Biochemist: The target is a YadA-like family protein from Pseudomonadota.

Target sequence: MNPDLTVNSVTTNELKAGPVTINQGGIDAGNTTIQNVAPGKKGTDAVNVDQLNQKIGDVNSNVNKVDNNARAGVAQALATAGLPQAYLPGKSMLAIGGGHYRGETGYAVGFSSISDGGNWIIKGTASGNSRGHFGATAAVGYQW

Starting minibinder: SNEEEYNKKMAALMPEMKEVHEMALKDEDPEETKRRIVSVLEKMAEITGSPEQKAVAEAAKKKFN

Backbone model:
């Protein structure tokens, strides 16, 4: 007797192959692997482990990039916030400062000037970080 | 991309900013240090194309001279 069955089609309510069951409810793999799954292409295709690992790797890479960019932005902001400014009437100041935050570095430069009467101060800054991001500020203050 | 090229130019400027910051801390050549700070302002304005940052750099040059 030939143990192998060769037919063009089978119509049945249920198919069992060991722990695997196929019926109207779908496929129960019986806690076994489904091997040799080709990479899915359409939205209703199965995905394989290689596809999932690739997508997870892409997401992790993007998360790390976002985190590094945020840290670099904070380092840059610290550099800007730490800049001194002119403090004497009629004087101006050129400043440069650095900032460091969680392994990232930023630098800022600034120019500030106080009016001859001492009441008005203007300030402009430009900053950057090792990720290549740029920041700028402009401010006017009045003191009394 | 244009953003990627822009970020590269800005990142390439960071070693110069580090050098100028260290020069300022040593206080060995204050006039050259001031020129370098103004130069950094100008380079950042050039990289960004920002008219506002160019105006800040010009104001700094006028006050320095």

All structures and binding changes here are computed, and none is confirmed by measurement.

The first candidate carries p.Met10Tyr and p.His21Asn. In the binder's first helix, Met10 touches target Gly132 and Phe134, and His21 meets target Ile96, Gly97 and Tyr107. Is it predicted to bind better?

Structural biologist: No, predicted worse, with no reliable placement on the target. Tyrosine may be too bulky, or asparagine too small to replace the histidine ring. The starting design remains our template, the best so far.

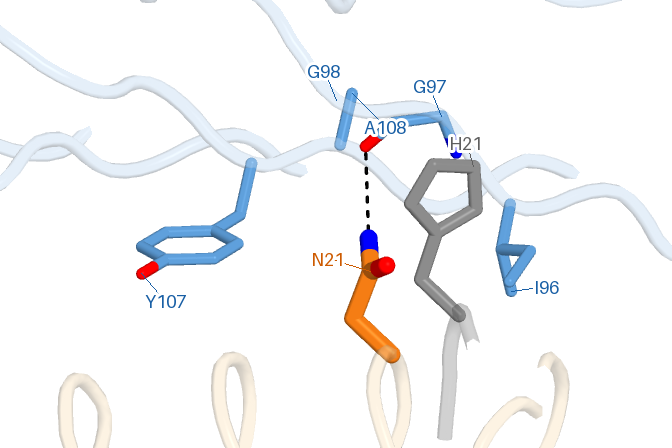
The p.His21Asn edit near target Ile96, Gly97 and Tyr107, with the old side chain gray, the new one orange and target residues blue. Throughout, dashed lines are the polar contacts of just the one model drawn; some don't hold up in repeat predictions, and the text doesn't count them.

Biochemist: Say we make p.Lys18Met and p.Gln53Met. Lys18 lies against target Tyr107. Gln53, in helix three, hydrogen-bonds to the target's Thr125 backbone and touches Phe134 and Ala136. Predicted gain, loss or no real change?

Structural biologist: Loss, and the pose is uncertain. Methionine cannot replace that hydrogen bond, though removing lysine's charge could also matter.

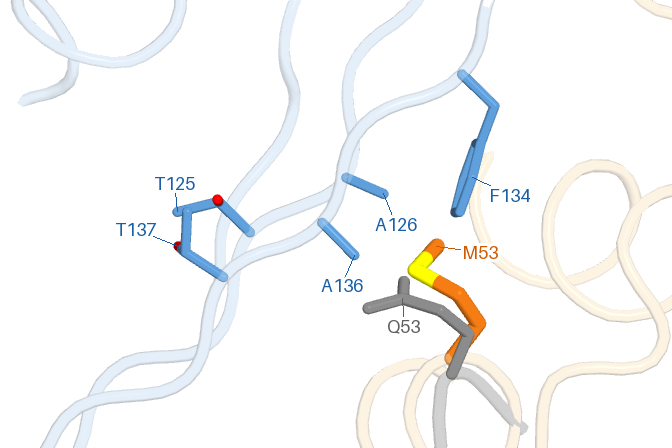
The p.Gln53Met edit, overlaid on the earlier pose, near target Thr125, Phe134 and Ala136.

Biochemist: Next come p.Tyr6Phe and p.Met17Lys. Tyr6 grazes target Gly132 and Phe134, while Met17 rests on target Tyr107 and Ala108. Is this a stronger binder in the model?

Structural biologist: No, it is predicted weaker, without a dependable pose. Putting charge against a nonpolar patch seems a likelier cost than losing a peripheral hydroxyl.

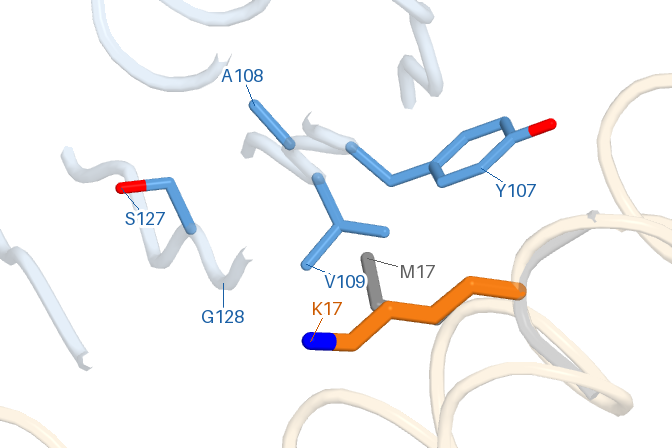
The p.Met17Lys edit, overlaid on the earlier pose, near target Tyr107, Ala108 and Val109.

Biochemist: How do p.Ala11Leu and p.Met17Arg change predicted affinity? Ala11 skims the target's Asn129 to Gly132 turn, and Met17 has those same contacts.

Structural biologist: They probably lower it, and the placement is unresolved. Charge at 17 is again suspect, although leucine might crowd the turn.

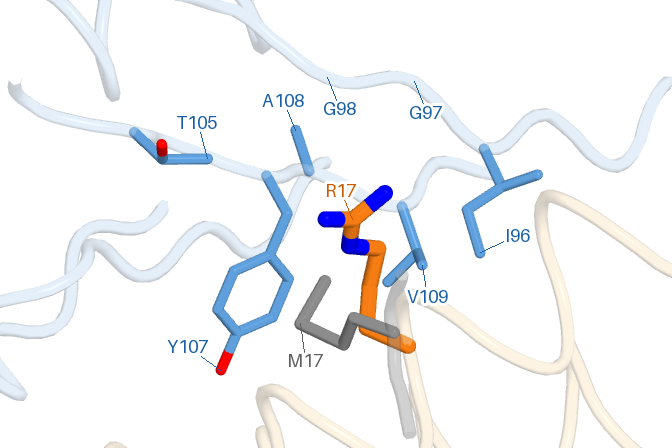
The p.Met17Arg edit near target Ile96, Tyr107 and Val109.

Biochemist: In helix two, take p.Val38Ile and p.Met44Phe. Val38 touches target Leu94, and Met44 covers target Ala126, Ser127 and Phe134. Is predicted binding worse than the template's?

Structural biologist: No, it is better, and this becomes the template. Ile38 still meets Leu94, while Phe44 keeps methionine's contacts and adds target Val109 and Gly128. A broad ring plausibly fills the space over these small strand residues, though neither edit is isolated.

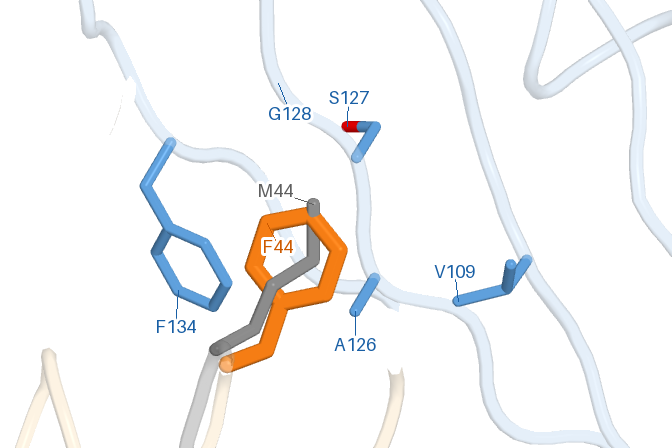
The p.Met44Phe edit near target Val109, Ala126, Gly128 and Phe134.

Biochemist: Classify the predicted effect of p.Leu41Phe with p.Val56Ile. Leu41 contacts target Val109, and Val56 only brushes target Phe111 and Gly124.

Structural biologist: Essentially unchanged, so the template stays. Phe41 additionally reaches target Gly110, Phe111 and Ala126, and Ile56 remains marginal. Binder Gln53 loses its hydrogen bond, perhaps cancelling the extra packing.

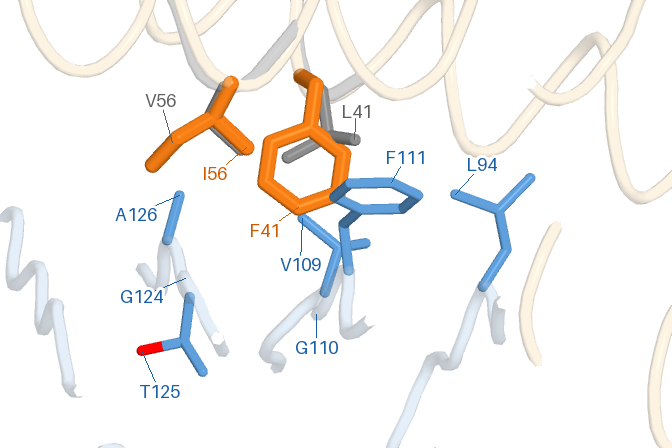
The p.Leu41Phe and p.Val56Ile edits near target Val109, Phe111, Gly124 and Ala126.

Biochemist: Now p.Ile37Val and p.Ala59Val. Ile37 nestles among target Leu94, Ile96 and Val109, and Ala59 faces target Phe111. Is this predicted to be the better binder?

Structural biologist: No, predicted far worse, with no trustworthy pose. Shortening 37 could leave a hydrophobic gap, while enlarging 59 could push against Phe111.

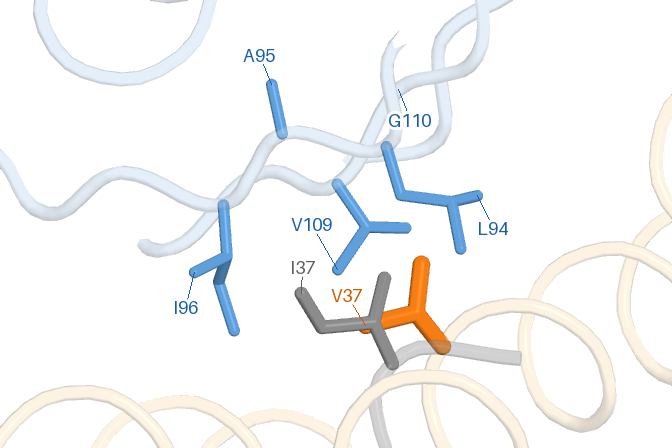
The p.Ile37Val edit near target Leu94, Ile96 and Val109.

Biochemist: Suppose we introduce p.Met14Phe and p.Gln53Asn. In this template, Met14 touches target Tyr107, Gly128 and Asn129, while Gln53 bonds to target Thr125 and meets Phe134. Gain or loss in the prediction?

Structural biologist: Loss. Phe14 trades target Gly128 for Thr105 and Ser130. Asn53 only grazes target Ala136, apparently too short for the hydrogen bond. Binder Phe44 also loses target Val109.

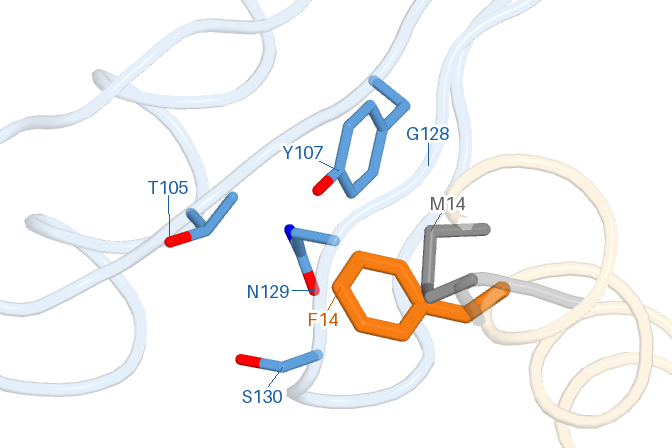
The p.Met14Phe edit near target Thr105, Tyr107, Asn129 and Ser130.

Biochemist: With p.Met10Phe and p.Met17Ile, we replace the methionines over target Gly132 and Phe134, and over Tyr107 and Ala108. Is modelled binding stronger?

Structural biologist: No, weaker, and the arrangement is uncertain. Both replacements are hydrophobic, so shape probably matters: a ring may crowd position 10, or isoleucine may lack methionine's reach at 17.

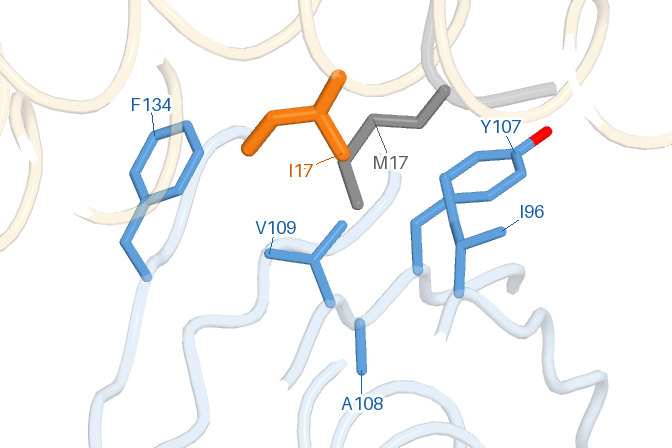
The p.Met17Ile edit near target Tyr107, Ala108 and Val109.

Biochemist: What do p.Ile37Arg and p.Ala59Glu do to expected affinity? The old residues meet the target's Leu94, Ile96 and Val109 cluster and its Phe111, respectively.

Structural biologist: They probably lower it sharply, and no convincing pose emerges. Both put charge against hydrophobic side chains, where shedding water is likely costly.

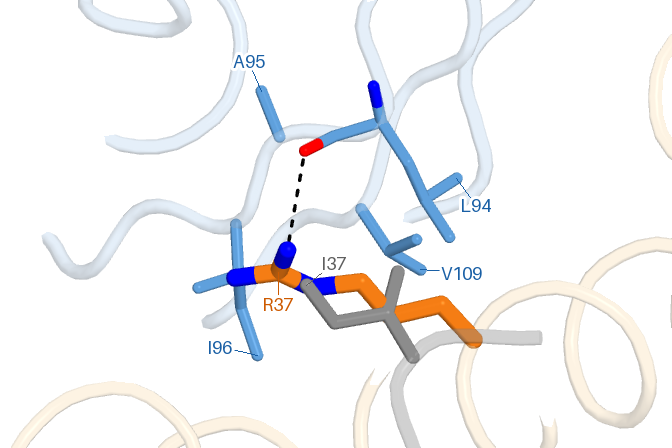
The p.Ile37Arg edit near target Leu94, Ile96 and Val109.

Biochemist: Consider p.Asn7Thr and p.Lys18Tyr. Asn7 lightly touches target Arg131 and Gly132, and Lys18 leans on target Tyr107. Is this predicted to trail the template?

Structural biologist: Yes, by a lot, with no credible placement. Tyrosine may fit poorly where a flexible, charged chain lay, but threonine, a weak helix former, could contribute.

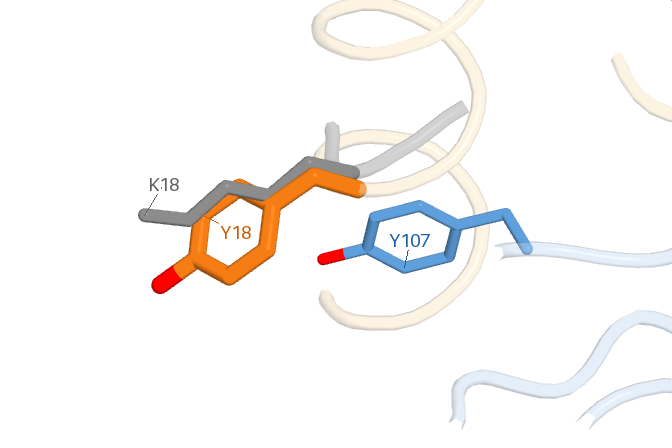
The p.Lys18Tyr edit, overlaid on the earlier pose, beside target Tyr107.

Biochemist: Classify predicted binding for p.Met14Leu with p.Gln53Glu. Met14 spans target Tyr107, Gly128 and Asn129, and Gln53 supplies the bond to target Thr125.

Structural biologist: Decreased, with an unreliable pose. Glutamate keeps glutamine's length but adds charge and cannot donate a hydrogen bond. Branched leucine may also follow the surface less well.

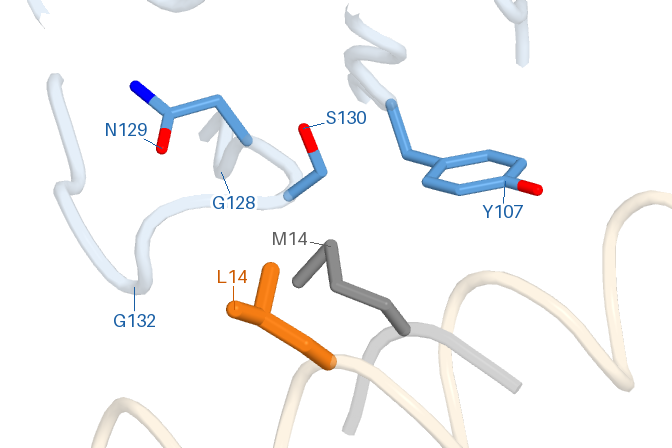
The p.Met14Leu edit near target Tyr107, Gly128 and Asn129.

Biochemist: Then p.Asn7Leu and p.Lys18Arg, again replacing the residues beside target Arg131 and Gly132, and against Tyr107. Is this predicted to be better?

Structural biologist: No, predicted comparable, so the template stands. Leu7 settles against target Gly132, and Arg18 keeps Tyr107. Arginine seems an adequate substitute for another long, positive side chain.

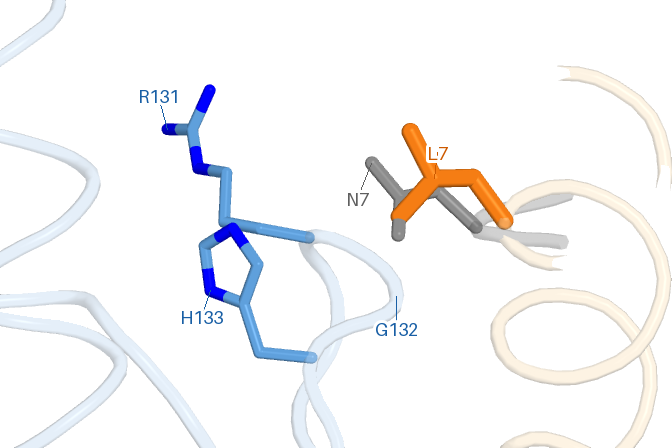
The p.Asn7Leu edit near target Arg131, Gly132 and His133.

Biochemist: Say we combine p.Met10Ile and p.Val56Ile. Met10 lies over target Gly132 and Phe134, and Val56 skims target Phe111 and Gly124. Predicted gain, loss or neither?

Structural biologist: A large gain, giving a new template. Ile10 keeps the same partners, Ile56 rests against target Gly124, and binder Met17 now reaches target Val109. Compact isoleucine may seat helix one better than methionine or the aromatics. Ile56 appeared earlier without a net gain, but with a different partner, so credit remains uncertain.

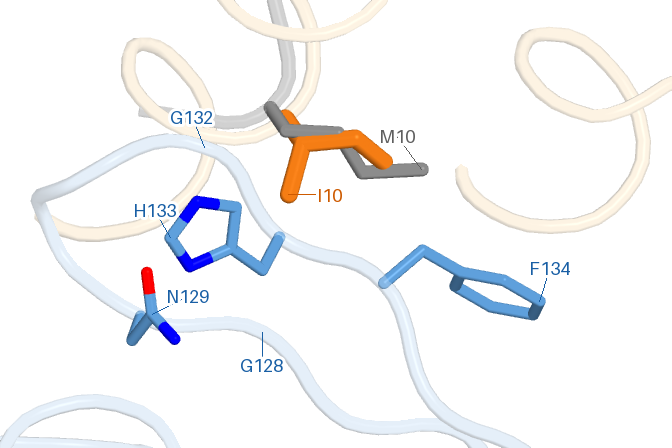
The p.Met10Ile edit near target Gly132 and Phe134.

Biochemist: Next are p.Met14Thr and p.Gln53Phe. Met14 still meets target Tyr107, Gly128 and Asn129, and Gln53 meets target Thr125 and Phe134. Stronger, by prediction?

Structural biologist: No, predicted much weaker, and the pose is doubtful. Threonine probably lacks the reach, and phenylalanine cannot make glutamine's hydrogen bond.

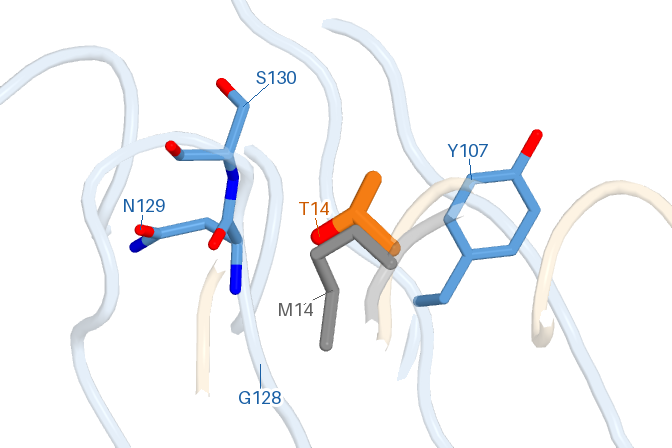
The p.Met14Thr edit near target Tyr107, Gly128 and Asn129.

Biochemist: How do p.Met17Glu and p.Ile56Val shift computed affinity? Met17 covers target Tyr107, Ala108 and Val109, and Ile56 contacts target Gly124.

Structural biologist: They probably lower it greatly, leaving no dependable pose. Every replacement at 17 accompanies a loss, suggesting it needs a flexible, uncharged chain. Returning to valine at 56 may also surrender packing.

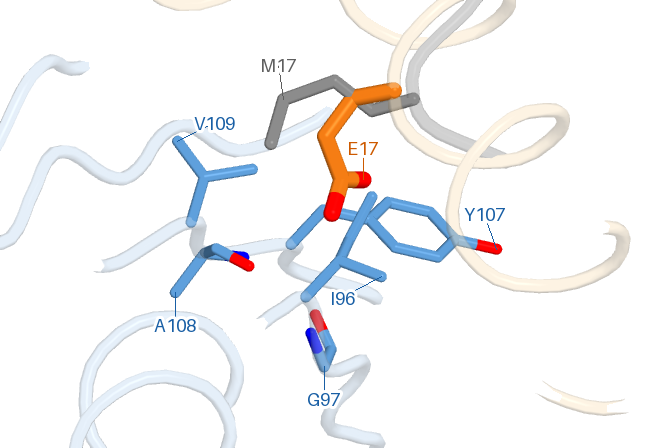
The p.Met17Glu edit, overlaid on the earlier pose, near target Tyr107, Ala108 and Val109.

Biochemist: Take p.Tyr6Leu and p.Ile56Leu. Here Tyr6 rests on target Phe134, and Ile56 on target Gly124. Is predicted binding worse than the template's?

Structural biologist: No, it is better, and both edits are kept. Leu6 gives up Phe134 and just grazes target Gly132, while Leu56 reaches target Phe111, Gly124 and Thr125. Leucine's branch, farther from the backbone, may fill that site better, though the edits are not separated.

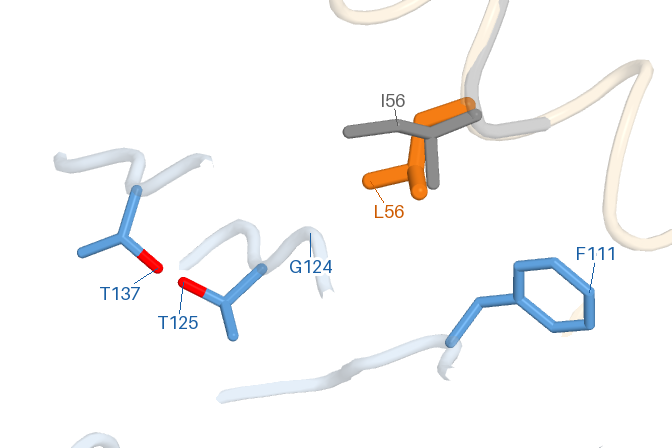
The p.Ile56Leu edit near target Phe111, Gly124 and Thr125.

Biochemist: Which design is best overall?

Structural biologist: That last one, with a confident modelled interface and far better predicted binding than the start. It carries p.Tyr6Leu, p.Met10Ile, p.Val38Ile, p.Met44Phe and p.Val56Leu.

Final sequence: SNEEELNKKIAALMPEMKEVHEMALKDEDPEETKRRIISVLEKFAEITGSPEQKALAEAAKKKFN

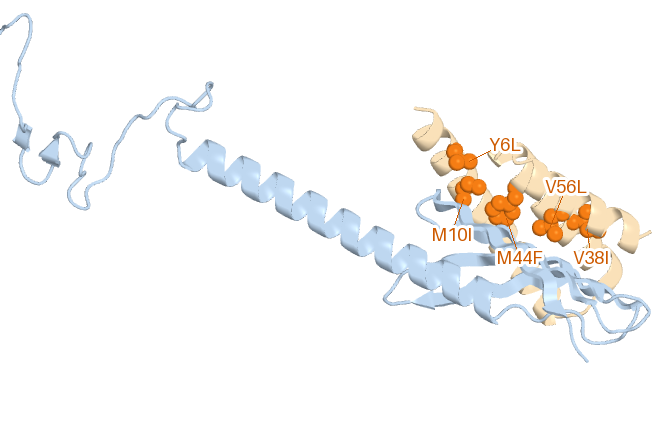
The final complex, target pale blue and binder pale orange, with side chains that differ from the start as orange spheres.

Biochemist: So what does this target want?

Structural biologist: The predictions favor well-fitted hydrophobic side chains across its strands, though paired edits leave individual contributions uncertain. In helix one, that means isoleucine at 10 over target Gly132 and Phe134, with flexible methionines at 14 and 17 around target Tyr107. His21 and lysine or arginine at 18 also meet that tyrosine.

In helix two, they favor isoleucines at 37 and 38 against target Leu94, and phenylalanine at 44 over target Val109, Ala126 and Phe134. In helix three, they favor glutamine at 53 for the target's Thr125 backbone, with leucine at 56 and small alanine at 59 beside target Phe111.

They argue against charge at 17, 37, 53 or 59, aromatic rings at 10, 14 or 18, and shorter side chains at 14, 21, 37 or 53.